Student: The target is a YcxB-like protein domain-containing protein from a Bacteroidota bacterium.

Target sequence: MDNMKFISERVSVAETKDAISIVIAPDTEPLKQTLLSTWVVFWSAAGLIVLSQLFGDYDREQKTFMFVWLLFWAYFEYISVYAWLWKKYGLEKIAVKEGKFFYKRSLKGKGKTHVFAKPSQENIKIEEVDENSLTSSLNKSYWIVGGEIIFVNSFTNKLKLGIKLNNNEAALVLKLIKKHL

Starting nanobody, numbered sequentially: QVQLVESGGGVVQPGRSLRLSCAASGSIYLTLKDGWYRQAPGKQRELVASISGGRGGINYADSVKGRFTISRDNSKNTMYLQMNSLKPEDTAVYYCYARIVEFDPSNYLDEYNYWGQGTQVTVSS

Here is the predicted structure of the unmutated complex.
Amino acid sequence: MDNMKFISERVSVAETKDAISIVIAPDTEPLKQTLLSTWVVFWSAAGLIVLSQLFGDYDREQKTFMFVWLLFWAYFEYISVYAWLWKKYGLEKIAVKEGKFFYKRSLKGKGKTHVFAKPSQENIKIEEVDENSLTSSLNKSYWIVGGEIIFVNSFTNKLKLGIKLNNNEAALVLKLIKKHL
Amino acid sequence: QVQLVESGGGVVQPGRSLRLSCAASGSIYLTLKDGWYRQAPGKQRELVASISGGRGGINYADSVKGRFTISRDNSKNTMYLQMNSLKPEDTAVYYCYARIVEFDPSNYLDEYNYWGQGTQVTVSS
């Protein structure tokens, strides 16, 4: 029987002699989740209203503006819906067995599994991010899926994981991954 | 391949206590959510109590708050439901439920839902 441990509210670990599995749940907060859900509903409605007006009695310049705005709308609609789905159904799954590293960013249990054979210890690390940059602030916001803190480099791929983990959680996850490589 | 086995059910008098156990067997990597559901005759299956990942994820049905306590012993991979101050309305078949991450060489890290076969709890004088 494998031992299972919760190293935080978000991070669960099952460790055996020759393997480890780590599951990271999304950061959630009830008020912010309600606000995100409300935003998605209103933003979706706004875009559908503008889309319906393309069939109305408007001149060419007005319809061109509506179309450009709809491109802007579609981009932010995608970001918002993905963040909402991630907060509700997302999981980061990590396994290390027989020197192979497995990572799956799943949504309702579905997703692509990334497999790296025998990544070296130095290719998996926590990277410091400029805390004052606008990009860093946006990536850490509740409204987007981002803020990965652990990086895995392989010969052909670079993988980011640990969405919005704090430094203590990330250090423990990294230590556990390296222990089984 | 995971099996959930309930135990501890039975017939008790009102006001007494029972402790249900749910032991998981088989190849298990992680349990994401554990819980107890119950189904009284002629009624739909309802949630009694659940533990989600992390310590803050314990939920109880309103009808059992303060009387029932759910807990988990991770070293034994066993979940417990302590039922105190039992009432005739608590009479039902109690099922344990788990959502589990399994290691599967073909699909790695898939999630599965498992149910026990149920244990009868009857509260009558």
């Amino acid at each position: 029987m494998d031992n299972m441990k919760f190293i935080s509210e978000r991070v669960s670990v099952a460790e055996t002699k020759d393997a480890i599995s780590i599951v990271i749940a999304p950061d959630t907060e009830p008020l912010k989740q309600t606000l995100l859900s409300t935003w998605v509903v209103f933003w979706s409605a706004a875009g559908l209203i503008v889309l319906s007006q393309l069939f109305g009695d408007y001149d060419r310049e007005q319809k061109t503006f509506m179309f450009v705005w709809l491109l802007f709308w579609a981009y932010f609609e995608y970001i918002s819906v993905y963040a909402w789905l991630w907060k509700k159904y997302g999981l980061e799954k990590i396994a290390v067995k027989e020197g192979k590293f497995f990572y799956k960013r799943s949504l309702k249990g579905k997703g692509k599994t990334h497999v790296f054979a025998k990544p070296s210890q130095e290719n998996i690390k926590i990277e410091e991010v400029d805390e004052n940059s606008l990009t860093s602030s946006l990536n850490k916001s509740y409204w987007i899926v981002g803020g990965e803190i652990i990086f895995v480099n392989s010969f052909t791929n670079k993988l980011k994981l640990g969405i919005k983990l704090n430094n203590n959680e990330a250090a423990l996850v990294l230590k556990l991954i390296k222990k089984h490589l | 391949q995971v099996q959930l086995v309930e135990s501890g059910g039975g017939v008790v008098q009102p006001g007494r206590s029972l402790r249900l156990s749910c032991a998981a067997s088989g190849s298990i990597y992680l349990t994401l959510k554990d819980g107890w559901y119950r189904q009284a005759p002629g009624k739909q299956r309802e949630l009694v109590a659940s533990i989600s990942g992390g310590r803050g994820g314990i939920n109880y049905a309103d009808s059992v708050k303060g009387r029932f306590t759910i807990s988990r012993d991770n070293s034994k991979n066993t979940m417990y439901l302590q039922m105190n101050s039992l009432k005739p309305e608590d009479t039902a078949v109690y099922y344990c439920y788990a959502r589990i991450v399994e290691f599967d060489p073909s699909n790695y890290l898939d999630e599965y839902n498992y149910w026990g076969q149920g244990t009868q709890v009857t509260v009558s004088s």

Tutor: All structures and binding outcomes here are computed predictions, not laboratory measurements.

Student: What does T31→M + V101→Y do to the nanobody? Its T31 rests on target M4, and its V101 grazes target V23.

Tutor: The pair is predicted to be harmful, so the starting sequence remains the working design. No reliable binding pose emerges. Either larger side chain might crowd the interface, but that is a guess.

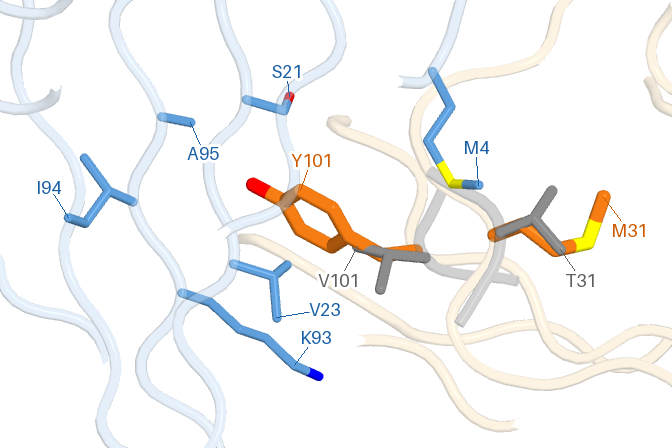
T31→M + V101→Y near target M4, V23 and K93, with old side chains gray, new ones orange and target residues blue. Each close-up shows one of several predicted models, with close polar atoms joined by dashes; some don't hold up in repeat predictions, and the text doesn't count them.

Student: And L30→I + G53→T? In CDR1, L30 lies against target M4, S12, V13, A14, I22 and V23. In CDR2, G53 brushes target F6 and E9.

Tutor: This variant is predicted to bind better and becomes the working design. I30 trades target M4 for S21, while T53 packs against target F6. Isoleucine may fit these strands better, and threonine offers a surface that glycine lacks; either could explain the gain.

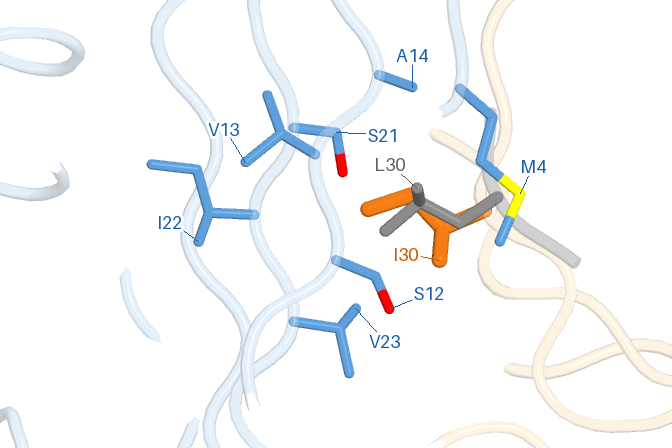
L30→I beside target S12, V13, A14, S21, I22 and V23.

Student: What about R55→H + E111→D? R55 hydrogen-bonds to target T28. E111 forms a salt bridge with target K93 and touches G109.

Tutor: They are predicted to be harmless, but add nothing, so neither stays. H55 settles against target P26. D111 keeps the salt bridge, suggesting a shorter acid can serve.

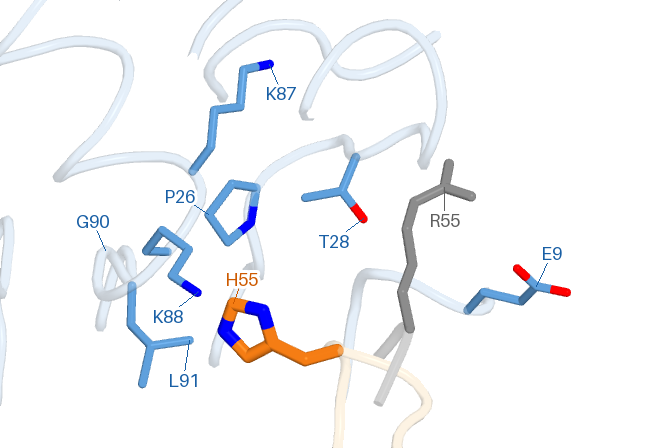
R55→H near target P26, T28 and K87.

Student: In CDR3, how does P105→K + Y108→P fare? P105 has no lasting contact. Y108 leans on target F102 and makes a backbone hydrogen bond with T113.

Tutor: The prediction is better binding, and both enter the working design. K105 makes a backbone hydrogen bond with target K97, and P108 sits against target A95 and F102. Moving the proline may shape the loop more favorably, though the two contributions are inseparable.

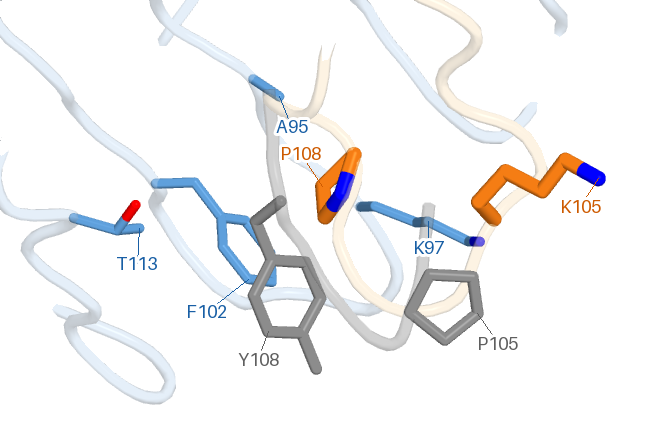
P105→K + Y108→P with target A95, K97, F102 and T113.

Student: Y29→R + S106→E? Y29 only skims target M4 and A14, and S106 has no regular partner.

Tutor: Predicted binding is about the same, and the working design stands. R29 also skims target D2, while E106 finds no partner. Neither charge forms a salt bridge, which may explain the indifference.

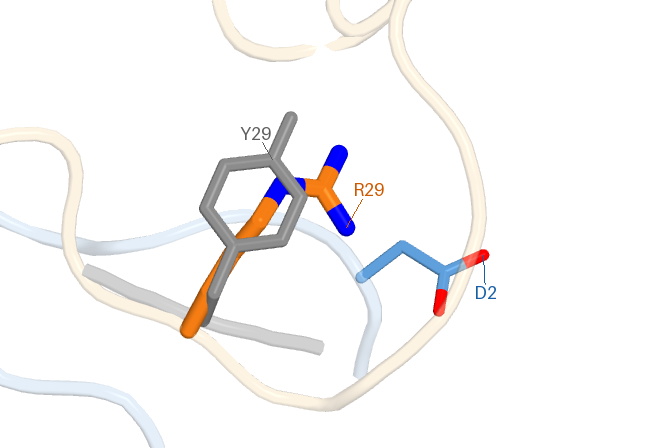
Y29→R near target D2.

Student: Suppose we take I30→L + L32→F. I30 now covers target M4, S12 to A14 and S21 to V23, while L32 touches target V23 and L91.

Tutor: That is predicted to bind worse and is dropped. L30 loses target V13, and F32 reaches nothing new. Binder R55 also loses a hydrogen bond to the backbone of target G90. This fits a preference for isoleucine at 30, although the phenylalanine could be responsible.

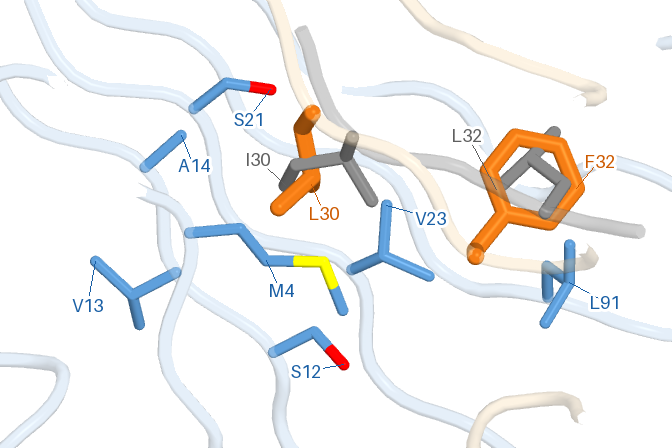
I30→L + L32→F beside target V13, A14, V23 and L91.

Student: What happens with I30→Y + L109→N? I30 covers that same patch. L109 packs against target K93 to A95 and F102 to K104, with a backbone hydrogen bond to K93.

Tutor: Predicted binding is far worse, so both are discarded. Y30 hydrogen-bonds to target S12 but loses S21 and I22. N109 touches only target K93 and K104, and the backbone bond disappears. More polar replacements probably disrupt two broad packing sites, in unknown proportions.

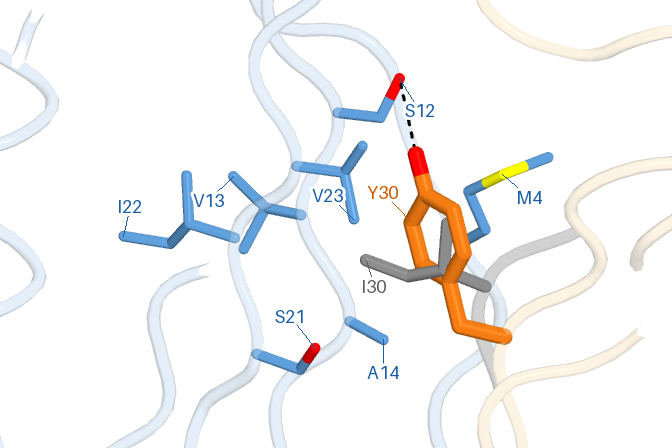
I30→Y among target S12, V13, A14, S21, I22 and V23.

Student: And I28→L + L32→A? I28 contacts target M1 and T16; L32 contacts target V23 and L91.

Tutor: The variant is predicted to bind worse and is set aside. L28 shifts to target A14, E15 and S21, and A32 hardly reaches target L91. Lost hydrophobic packing at 32 or the altered shape at 28 could be the cause.

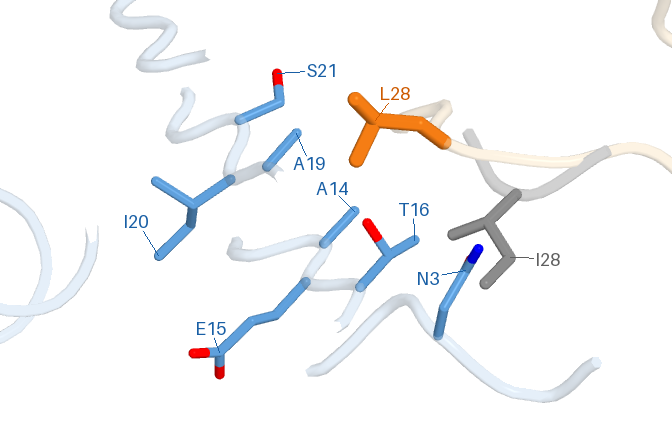
I28→L near target A14, E15, T16 and S21.

Student: How about G54→F + R55→K? G54 is in glancing contact with target F6, E9, R10 and A25. R55 rests on target P26 and Y89 and hydrogen-bonds to G90's backbone.

Tutor: Together they are predicted to be harmless, without improving the working design, which stays. F54 spreads over target F6, R10, S12, V23 and A25, but K55 makes only faint contacts. A gain and a loss may be cancelling.

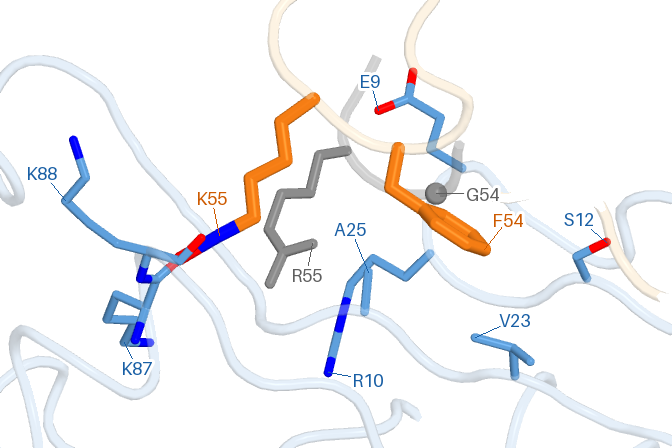
G54→F + R55→K with target R10, S12, V23, A25, K87 and K88.

Student: Then G54→F + F103→I? G54 has those same light contacts. F103 lies on target A14, T16 and A19 to S21, with a backbone hydrogen bond to K97.

Tutor: This pair is predicted to be helpful and joins the working design. F54 covers target R10, S12, V23 and A25. I103 retains target A19 to S21 and the backbone bond, and binder R55 adds a hydrogen bond to target K87's backbone. The new ring plausibly fills unused space, but isoleucine may contribute too.

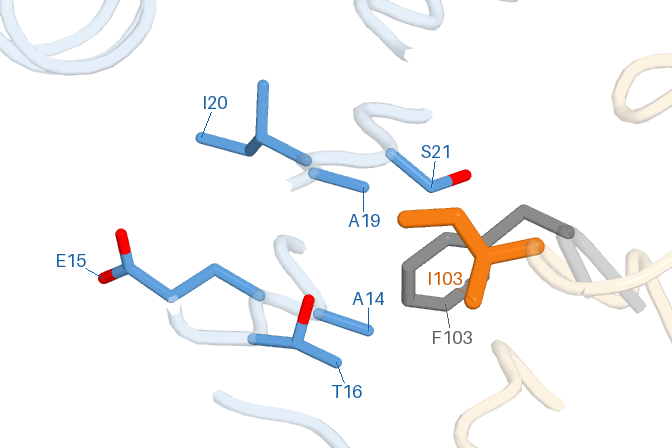
F103→I beside target A14, T16, A19, I20 and S21.

Student: What of T31→P + V101→I? T31 now just grazes target M4, and V101 packs against target K93.

Tutor: The prediction hardly moves, so neither is kept. P31 presses on target M4 as binder I30 lets go of it, and I101 still meets target K93. The contacts seem merely redistributed.

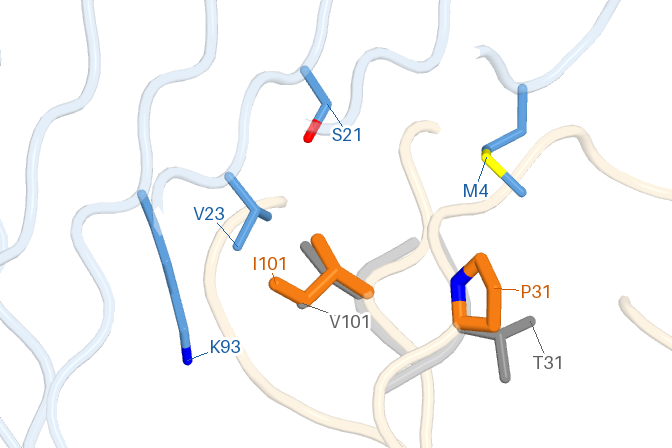
T31→P + V101→I near target M4, V23 and K93.

Student: I28→L + R55→Y? I28 touches target M1, A14 and T16. R55 hydrogen-bonds to the backbone of target K87, K88 and G90, and packs on K88 and Y89.

Tutor: These are predicted to be harmful and are left out. L28 gives up target M1 but adds E15, A19 and I20. Y55 bonds to the backbone of target Y89 and G90 instead. Arginine may better suit this helix end, where backbone carbonyls tend to welcome positive charge. However, L28 also appears in an earlier setback.

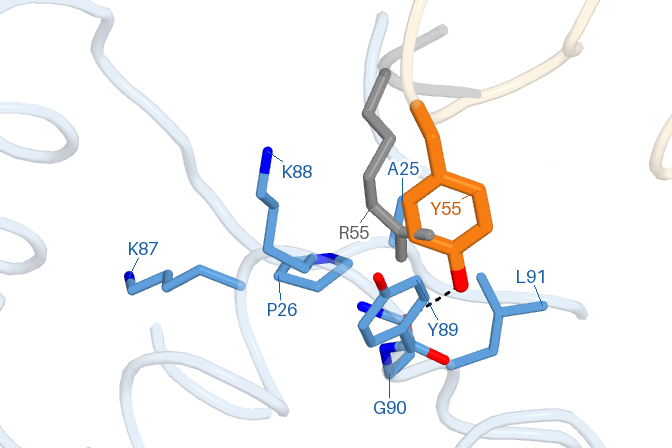
R55→Y beside target K87, K88, Y89, G90 and L91.

Student: And I100→V + V101→I? I100 has no consistent target contact, while V101 meets target K93.

Tutor: They are predicted to be harmless, and the working design is unchanged. V100 stays out of contact and I101 keeps target K93, so a methyl group more or less apparently matters little here.

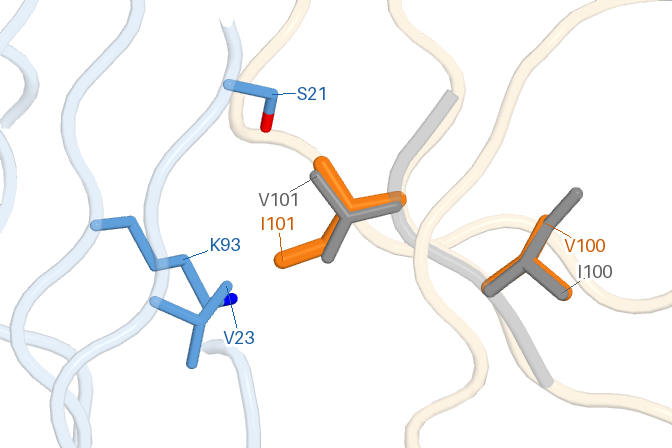
I100→V + V101→I near target S21, V23 and K93.

Student: What about V101→I + S106→P? V101 sits on target K93, and S106 brushes target F102.

Tutor: Again, predicted binding is level and nothing is adopted. Both new residues repeat the old contacts; position 106 is probably too peripheral to matter much.

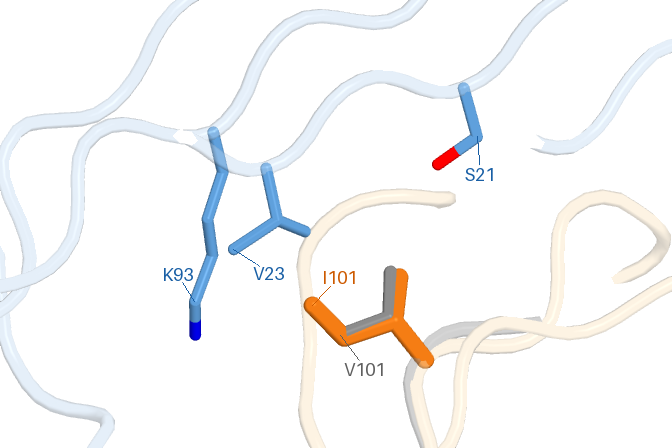
V101→I beside target S21, V23 and K93.

Student: How does T31→P + T53→N do? T31 skims target M4, and T53 rests against target F6.

Tutor: No clear difference is predicted, so the working design holds. N53 has no stable contact, but binder P31 and N74 now reach target F6, perhaps compensating.

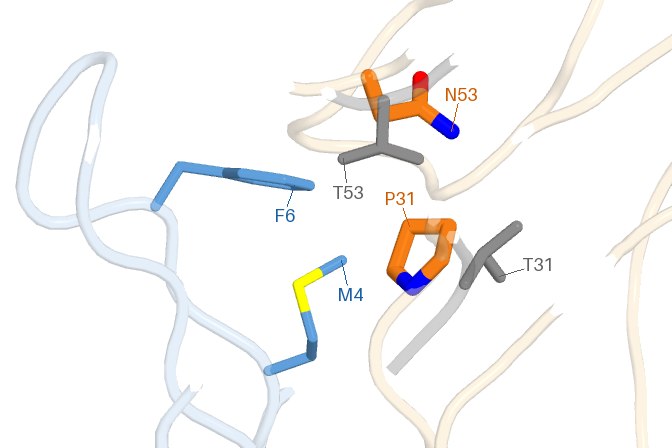
T31→P + T53→N with target M4 and F6.

Student: And T53→N + R55→Y? T53 contacts target F6, and R55 holds the backbone of target K87, K88 and G90.

Tutor: This variant is predicted to bind worse and is not kept. N53 touches target M4 and F6. Y55 lies on target Y89 and L91 without hydrogen bonds. Since N53 is tolerated with another partner and both Y55 variants fall behind, tyrosine is the likelier cause.

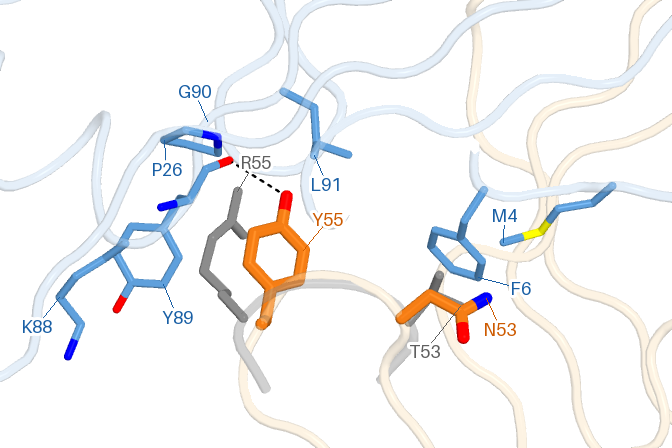
T53→N + R55→Y near target M4, F6, Y89 and L91.

Student: Which design comes out best overall?

Tutor: The one carrying L30→I + G53→T + G54→F + F103→I + P105→K + Y108→P. It is predicted to bind far better than the start, with moderate confidence in the modelled interface.

Its sequence: QVQLVESGGGVVQPGRSLRLSCAASGSIYITLKDGWYRQAPGKQRELVASISTFRGGINYADSVKGRFTISRDNSKNTMYLQMNSLKPEDTAVYYCYARIVEIDKSNPLDEYNYWGQGTQVTVSS

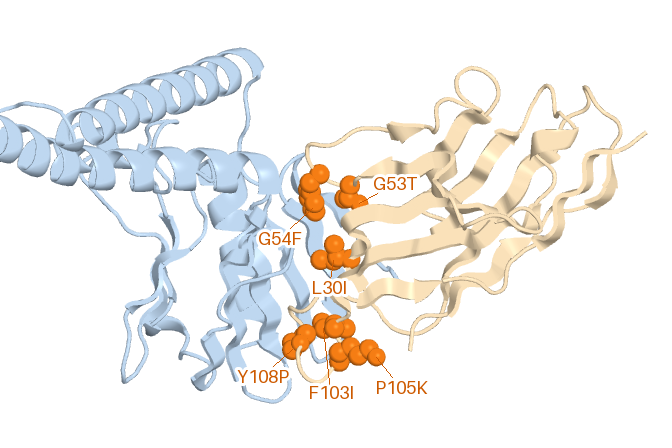
The whole final complex, with the target pale blue, the binder pale orange and side chains that differ from the start as orange spheres.

Student: So what does this target want from a binder?

Tutor: The predictions favor hydrophobic packing across its strands: binder I30 on target S12 to A14 and S21 to V23, F54 over target V23 and A25, and L109 between target K93 and K104. Binder I103, K105 and P108 hold CDR3 near target K97, the first two through backbone hydrogen bonds.

Around these, the favored design has binder R55 bonding to the target's backbone at K87 to G90, and the acids D110 and E111 pairing with target K104 and K93. Binder positions 100 and 106 tolerate the changes tried, and 101 accepts isoleucine.

The predictions disfavor tyrosine at binder 55, leucine at 28, replacing L32, enlarging 31 and 101 together to methionine and tyrosine, and especially tyrosine at 30 with asparagine at 109. Every change comes paired with another, so individual preferences remain inferences.